Substitutions in a minibinder against a halobacterial DUF2470 protein

The target is a DUF2470 domain-containing protein from Halobacteria, or possibly one domain of it. The binding site spans helices, strands and loops, and mixes charged with nonpolar side chains.

Target sequence: MTEQTTEGEYRVLESTRDRAEWLLLDVESADPTYVAREGYDEPLQSAVDGVTAGNRLRAELVWDDGDPRFDDLEVIEETTVAFTRTREDLFGDAHGAWRDAEEAGQPMGSRVLVGQQGGQPVGVVYTFADQPGQRDLFEEFRDGVKPLEPLLERLTEAEDPPFAAFVVDHHDLPFLAVVLAFDRDGVLATTMRETYFGASLFDSGALDVDVAGGYEGDFDFDAPGGSGGHDHDHD

The binder is a helical miniprotein of 80 residues.

Starting sequence: MSVEEFIKKLEDFKKALEKGDASDKYAYKIVKDVEDFLKKNNLSEEEKKKLKELAEEIEEKNKNYDYDVAFLVFIIKNRI

Predicted structure:
Amino acid sequence: MTEQTTEGEYRVLESTRDRAEWLLLDVESADPTYVAREGYDEPLQSAVDGVTAGNRLRAELVWDDGDPRFDDLEVIEETTVAFTRTREDLFGDAHGAWRDAEEAGQPMGSRVLVGQQGGQPVGVVYTFADQPGQRDLFEEFRDGVKPLEPLLERLTEAEDPPFAAFVVDHHDLPFLAVVLAFDRDGVLATTMRETYFGASLFDSGALDVDVAGGYEGDFDFDAPGGSGGHDHDHD
Amino acid sequence: MSVEEFIKKLEDFKKALEKGDASDKYAYKIVKDVEDFLKKNNLSEEEKKKLKELAEEIEEKNKNYDYDVAFLVFIIKNRI
Repeated sequence: MTEQTTEGEYRVLESTRDRAEWLLLDVESADPTYVAREGYDEPLQSAVDGVTAGNRLRAELVWDDGDPRFDDLEVIEETTVAFTRTREDLFGDAHGAWRDAEEAGQPMGSRVLVGQQGGQPVGVVYTFADQPGQRDLFEEFRDGVKPLEPLLERLTEAEDPPFAAFVVDHHDLPFLAVVLAFDRDGVLATTMRETYFGASLFDSGALDVDVAGGYEGDFDFDAPGGSGGHDHDHD
Repeated sequence: MSVEEFIKKLEDFKKALEKGDASDKYAYKIVKDVEDFLKKNNLSEEEKKKLKELAEEIEEKNKNYDYDVAFLVFIIKNRI
């Protein structure tokens, strides 16, 4: 009777230290816990296998010889999060958000992303300027040192999950982009996956869809007359 | 939490920034408190002005461009 249990809500990330673990960030405290992904009896093993990076879980954890394991879990939000470094050029609204922030002397910028068919918001891009002497922000988000949770929580004020979040670091640009698609399965999310995350497909046999290349004229991800953050375009 | 208590919390955070004592955990907690406070309260124009001024003061103390602080300031300025 010496096992401890805890109950909480967690944002899930891939563990960069061990592929046999999930990284759970407590949504209240941002405290990290690395939890085993394998070694469970059914039906718990199937539930653990169904978890995807970015999901929000309600879970009970138990500590077996100091190693945390799931005792129970429920996926309560099917939001996904994906991370990539790329040389593929970023879309115009990302460049625009960064440029607007730079001109204003701000290290962070944002723009609402608008669908091709007439201006309905489909997502938001945040940009975070690279700063000399700063830690690598891409790694800090990826490793759970800086949680994405505040961006996701802000989004739930106007949109219903599940979302898709994409953390995209371009090798040659002076900023990090975080794209939040309001519809996990919508056109923005699909385009982001195909353009920046489709490299896992066999060698070029896959269809590539360029986010910027699929649209001509005025960029569909930029609202008319809009610049700057989410609040500017909503109001 | 009252507006006065909330302002005090932000002022304490500003002082922690001045001393180099603002941890990532502390910044995260402040961000969550700001979001929660702004959801639950209707602010007068005078109160909004006061919070924007405080956010500017916090931003000014972020001389090393700590992104936790930049994000906090961004939320305040864009929510109000």

Every structure and outcome here is computed, with effects judged by comparing predicted interfaces, and nothing is measured. Each step makes a substitution in the reference, the best binder so far, which at first is the starting design.

1. Problem: Binder Tyr67, in helix 4, packs on target Leu137. True or false: with Y67K, the binder is predicted to hold the target less well than the reference does. Solution: True, and the substitution is dropped. The model cannot place this variant with confidence, so its contacts are unknown. A flexible, charged lysine is probably a poor substitute for a ring lying against leucine.

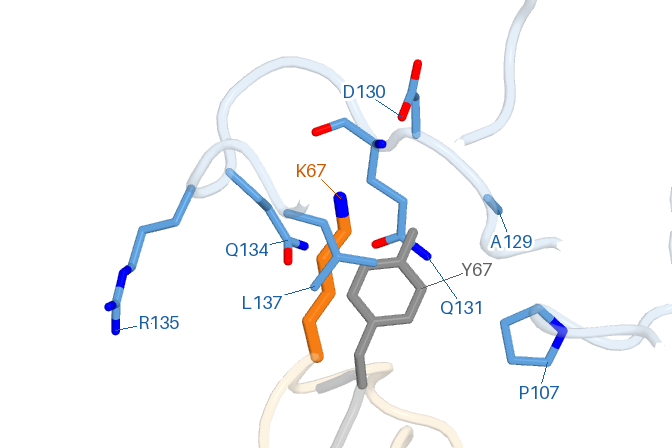
Y67K near target Pro107, Gln131, Gln134 and Leu137, with the old side chain gray, the new one orange and target residues blue. Here and below, any dashes link polar atoms that lie close in one sampled model; the text counts only contacts that most of the models share.

2. Problem: Binder Val31, in helix 2, rests on target Pro150. Does V31A make the binder less effective in the prediction? Solution: Yes, so valine stays. No reliable bound arrangement emerges. Alanine lacks valine's branching methyl groups and may be too short to cover the proline ring.

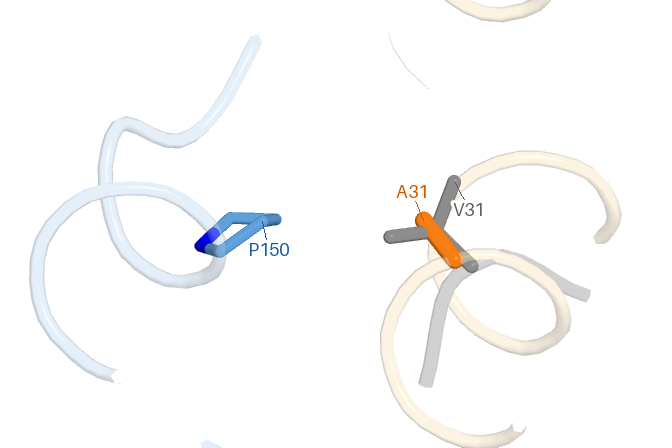
V31A beside target Pro150.

3. Problem: Binder Tyr28, in helix 2, hydrogen-bonds to the backbone of target Val27 and lies against Ser29, Ala30, Pro147, Glu149 and Pro150. Y28L: keep or toss, for predicted binding? Solution: Toss; it worsens. The binder's placement becomes uncertain. Leucine is hydrophobic, but it probably cannot span this patch as a flat ring does.

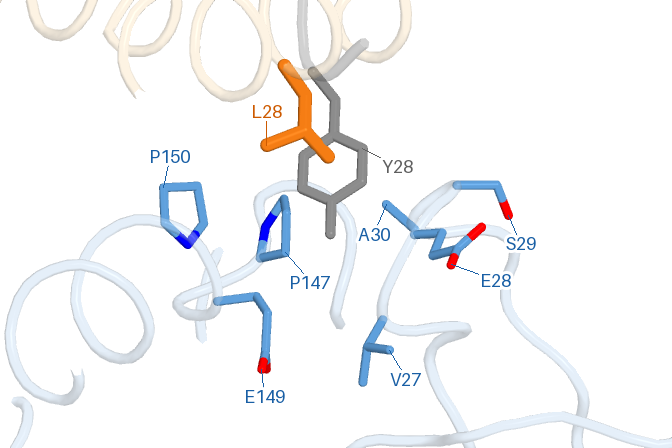
Y28L with target Val27 to Ala30, Pro147, Glu149 and Pro150.

4. Problem: Binder Lys25, in helix 2, forms a salt bridge with target Asp31. True or false: K25Y weakens predicted binding. Solution: True, and lysine is retained. The model finds no convincing complex. Tyrosine has no positive charge to offer the aspartate, which may account for the loss.

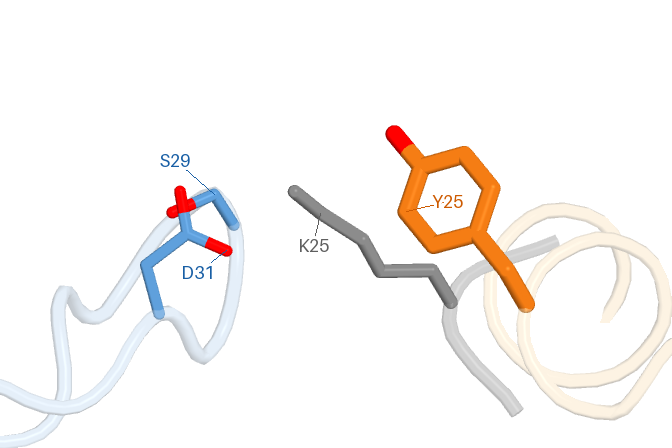
K25Y near target Ser29 and Asp31.

5. Problem: Binder Lys32, in helix 2, pairs with target Glu153, touches Glu28 and hydrogen-bonds to the Val27 backbone. Is the binder expected to be less effective with K32Q? Solution: Yes, so the reference is unchanged. Again the docking is unreliable. Glutamine can donate hydrogen bonds but is neutral, suggesting that charge matters among these glutamates.

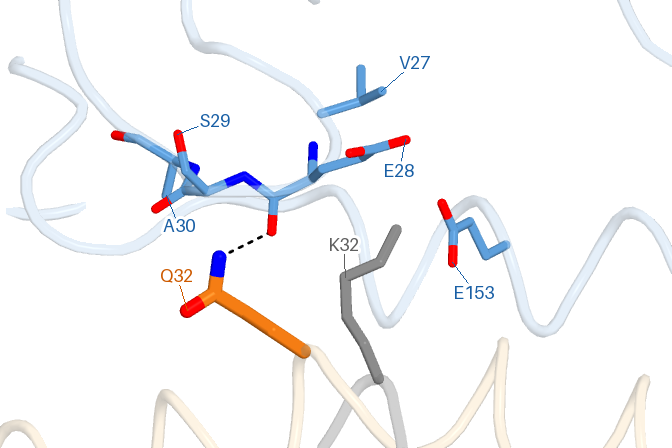
K32Q near target Val27, Glu28 and Glu153.

6. Problem: Y28F removes the hydroxyl from binder Tyr28, which bonds to the target's Val27 backbone and packs around Ala30 and the prolines. Keep or toss? Solution: Toss; predicted binding worsens. There is no dependable structure to inspect. The lost hydrogen bond may matter in this design, though so many uncertain placements also suggest that the starting interface is easily upset.

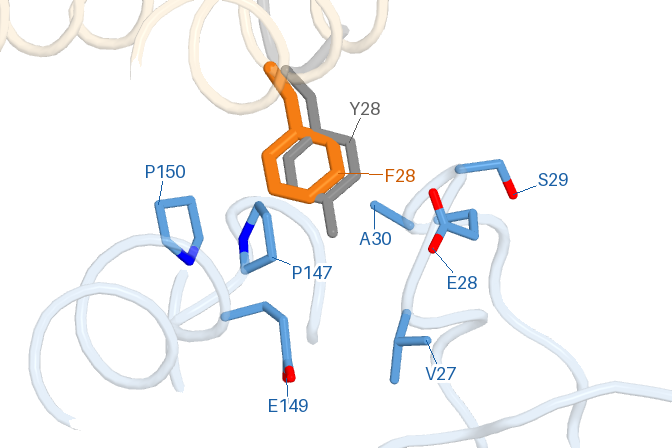
Y28F with target Val27 to Ala30, Pro147, Glu149 and Pro150.

7. Problem: Binder Lys77, in helix 4, only grazes target Gln106. True or false: with K77R, modelled binding falls below that of the reference. Solution: False; it is far better, and this variant becomes the reference. Arg77 packs against Gln106, perhaps because its broad guanidinium group offers more surface. Elsewhere, binder Lys39 gains a salt bridge with target Glu157, while binder Lys32 loses its backbone hydrogen bond. These modest shifts do not fully explain so large a gain.

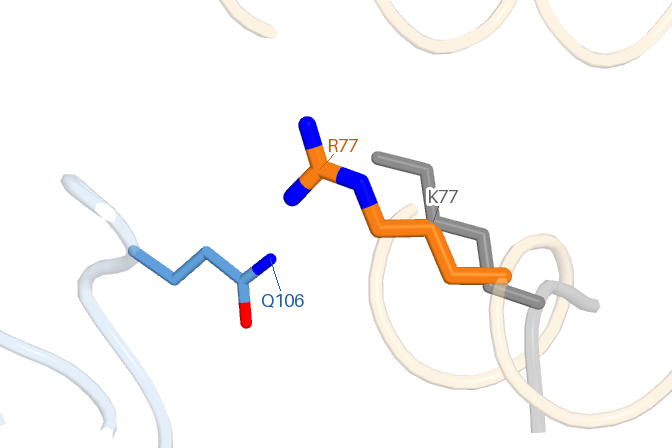
K77R beside target Gln106.

8. Problem: Binder Val31 still sits on target Pro150. Does V31T make the binder less effective, as modelled? Solution: Yes, and valine stays. Thr31 hardly reaches the proline, and binder Glu35 loses a salt bridge it makes with target Arg154 in the reference. Threonine has valine's shape but swaps a methyl for a hydroxyl. Together with the alanine result, this suggests a need for nonpolar bulk.

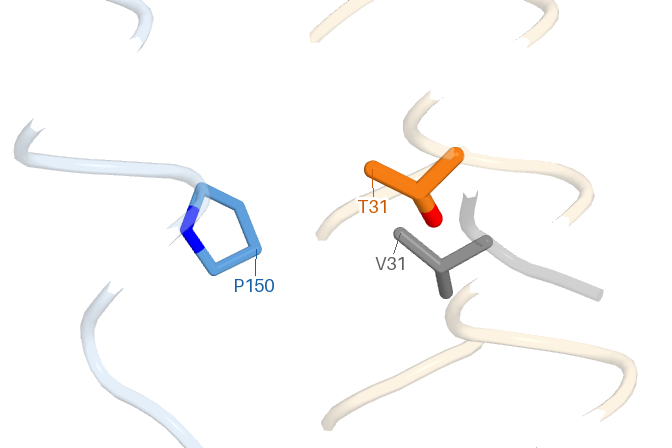
V31T beside target Pro150.

9. Problem: Binder Ala70, in helix 4, touches target Pro107. A70I: keep or toss, for predicted binding? Solution: Keep; it improves, and the reference now carries K77R/A70I. Ile70 reaches target Met108 as well as Pro107, probably filling nonpolar space that alanine leaves open. Binder Lys32 regains its backbone hydrogen bond and Glu35 packs on target Arg154, although binder Tyr65 slips off Pro107.

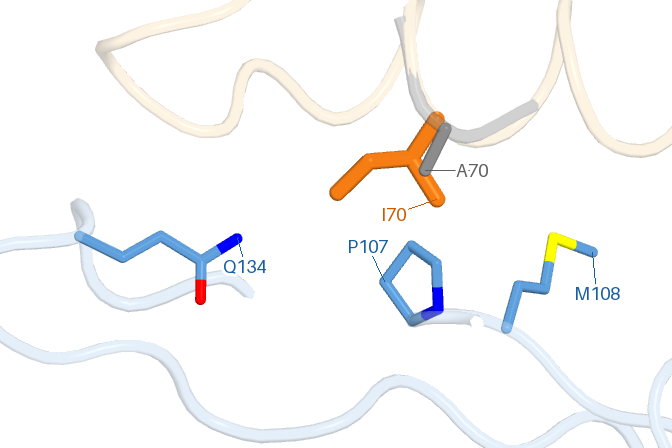
A70I with target Pro107, Met108 and Gln134.

10. Problem: In this reference, binder Tyr67 nestles against target Phe128, Leu137, Phe141 and Lys146. True or false: Y67W lowers predicted binding. Solution: True, so tyrosine remains. Trp67 keeps Phe128 and Leu137 but loses Phe141 and Lys146. With lysine also unfavorable, the pocket seems to suit an aromatic ring of tyrosine's size and shape.

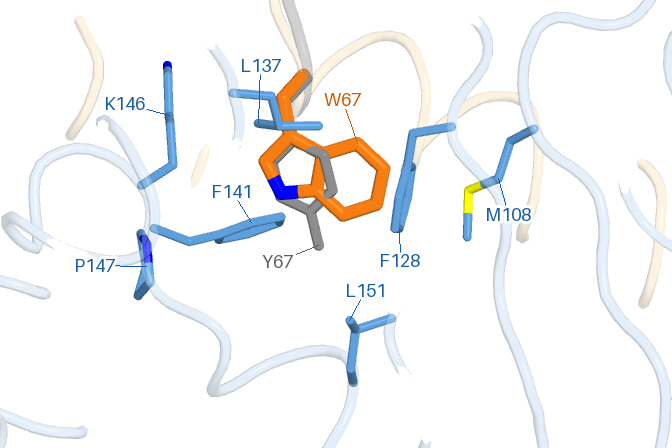
Y67W among target Phe128, Leu137, Phe141 and Lys146.

11. Problem: Binder Tyr28 still bonds to the target's Val27 backbone and packs on Ser29, Ala30, Pro147 and Pro150. Does Y28F make the present reference less effective in the prediction? Solution: No, it is about equally effective, and is not adopted. Phe28 loses the hydrogen bond but preserves the packing. Unlike the starting design in step 6, this interface can apparently spare the hydroxyl, so a substitution's effect can depend on the rest of the binder.

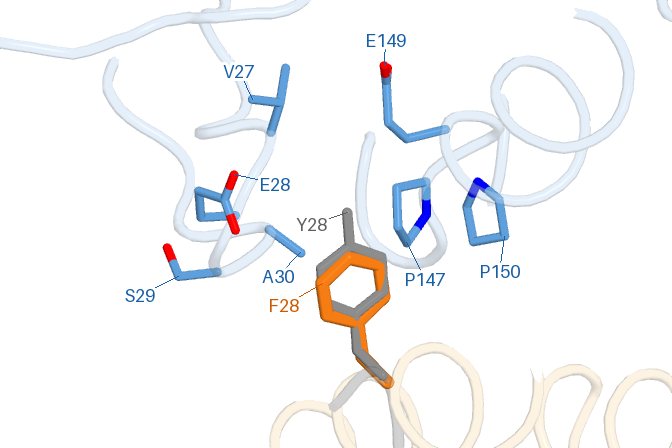
Y28F in the K77R/A70I binder, with target Val27 to Ala30, Pro147 and Pro150.

12. Problem: Binder Lys39, in helix 2, both leans on target Glu157 and forms a salt bridge with it. K39R: keep or toss? Solution: Either; predicted binding is about the same, so the reference stands. Arg39 gives up the packing but retains the salt bridge, suggesting that either positive side chain serves.

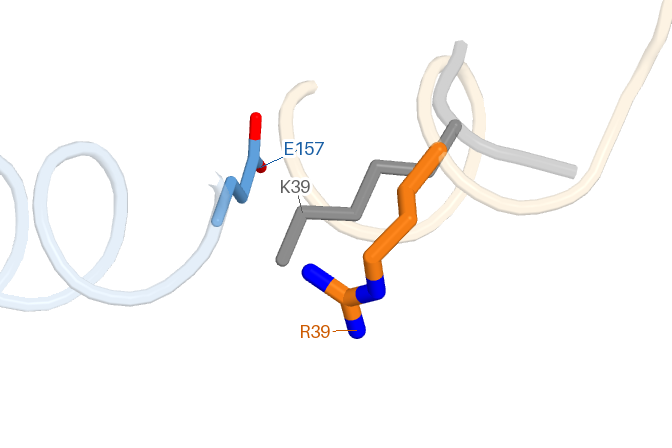
K39R beside target Glu157.

13. Problem: Y28D replaces binder Tyr28, with its bond to target Val27 and its packing from Ser29 to the prolines. True or false: predicted binding declines. Solution: True, by a large margin, and the variant is discarded. The binder docks differently, and Asp28 makes no lasting contact. A short, charged side chain probably cannot replace the ring, particularly near acidic target Glu149.

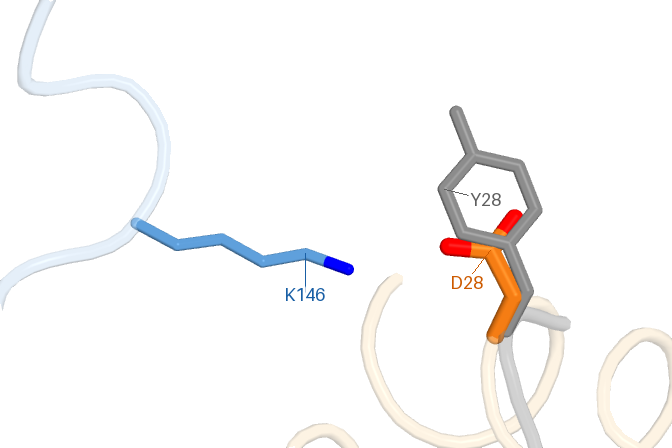
Y28D with target Lys146, the old binder being laid onto the new pose.

14. Problem: Binder Asp68, in helix 4, forms a salt bridge with target Lys146. Is the binder expected to be less effective with D68R? Solution: No, about equally effective, and aspartate stays. Arg68 packs on Lys146 despite their like charges. Binder Asp24 loses its bridge to Lys146, and binder Glu35 leaves target Arg154 and approaches the like-charged Glu153. Binder Tyr28 gains packing on target Val27 and Glu149. Added packing may offset the poorer charge pairing.

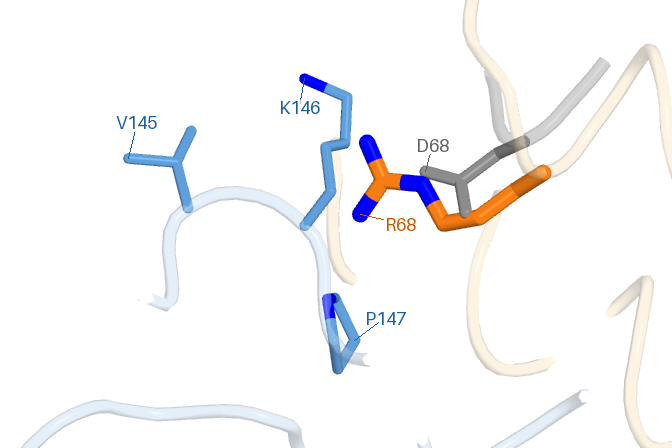
D68R near target Val145, Lys146 and Pro147.

15. Problem: Binder Phe74, in helix 4, covers strand residues Met108, Ser110 and Tyr126 of the target. F74M: keep or toss, for predicted binding? Solution: Toss; it worsens. Met74 holds only Met108. Binder Arg77 also loses its packing on target Gln106, and binder Lys32 its backbone hydrogen bond. A narrow, flexible chain probably covers the strands less well than a rigid ring.

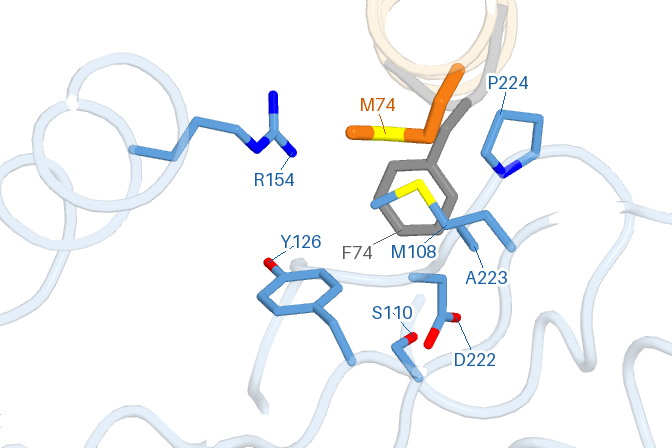
F74M with target Met108, Ser110, Tyr126 and Arg154.

16. Problem: Binder Asn78, in helix 4, has no consistent contact with the target. True or false: N78H reduces predicted binding. Solution: False; it is about the same, and asparagine is retained. His78 merely brushes target Ser110, so this position appears peripheral.

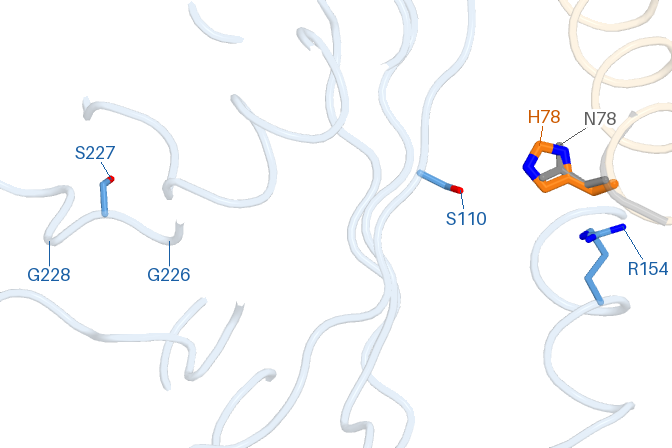
N78H near target Ser110, Arg154 and Gly226 to Gly228.

17. Problem: Binder Lys32 pairs with target Glu153 and bonds to the Val27 backbone. Does K32E make the binder less effective, as modelled? Solution: Yes, far less, so lysine stays. The binder shifts to another pose, with Glu32 making no stable contact. Repulsion from the target's glutamates is a likely cause. Both removing and reversing the charge are unfavorable, which points to a need for positive charge.

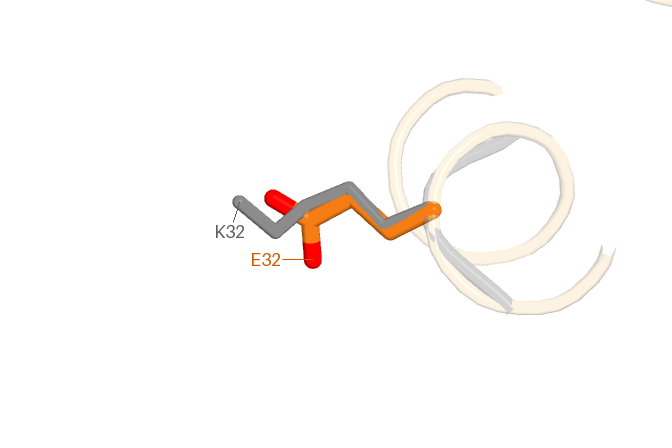
K32E, with the old binder laid onto the new pose and no target residue near enough to draw.

18. Problem: Binder Glu35, in helix 2, packs on target Arg154 and forms a salt bridge with it, but also lies near the like-charged Glu157. E35N: keep or toss? Solution: Keep; predicted binding improves, giving a new reference. Asn35 still packs on Arg154 and hydrogen-bonds to the backbone of target Pro150, while binder Tyr28 gains contact with target Glu149. The new bond and the relief from repulsion probably outweigh the lost salt bridge.

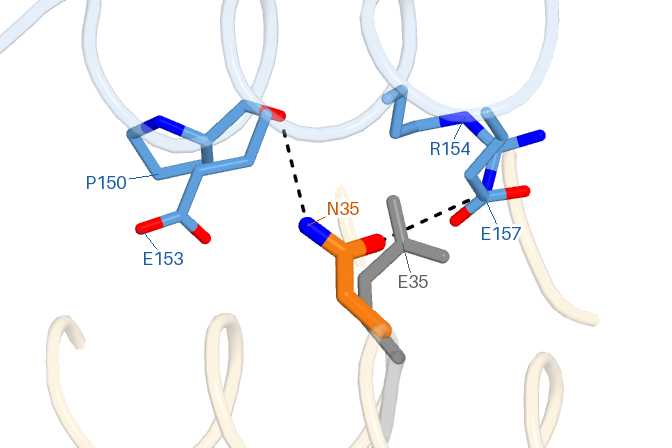
E35N with target Pro150, Glu153, Arg154 and Glu157.

The best design overall carries E35N/A70I/K77R. It is predicted to bind far better than the starting design, with a confidently modelled interface.

Final sequence: MSVEEFIKKLEDFKKALEKGDASDKYAYKIVKDVNDFLKKNNLSEEEKKKLKELAEEIEEKNKNYDYDVIFLVFIIRNRI

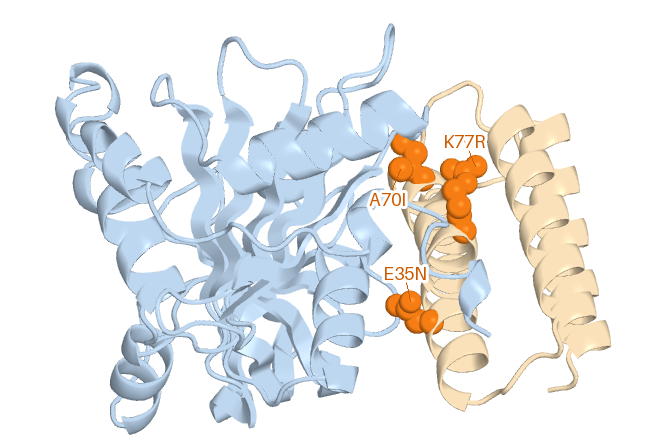
The whole final complex, with the target pale blue, the binder pale orange and the side chains that differ from the start as orange spheres.

What does this target want from a binder? On helix 2, the predictions favor an aromatic ring at position 28, over target Ala30, Pro147 and Pro150, with tyrosine the safer choice. They favor nonpolar valine at 31 against Pro150, lysines at 25 and 32 facing target Asp31 and Glu153, and neutral asparagine at 35, where the target presents both charges. Lysine or arginine serves at 39.

On helix 4, they favor tyrosine at 67 in the pocket of target Phe128, Leu137 and Phe141, isoleucine at 70 against Pro107 and Met108, phenylalanine at 74 across the strands, and arginine at 77 against Gln106. Binder Phe71 also packs on target Met108, Pro150, Leu151 and Arg154, though it is never varied. Positions 68 and 78 tolerate the substitutions tried.

Above all, the predictions argue against acidic side chains at binder positions 28 and 32. They also disfavor losing the positive charge at 25 or 32, replacing the rings at 28, 67 or 74 with nonaromatic chains, enlarging 67 to tryptophan, and making 31 smaller or more polar.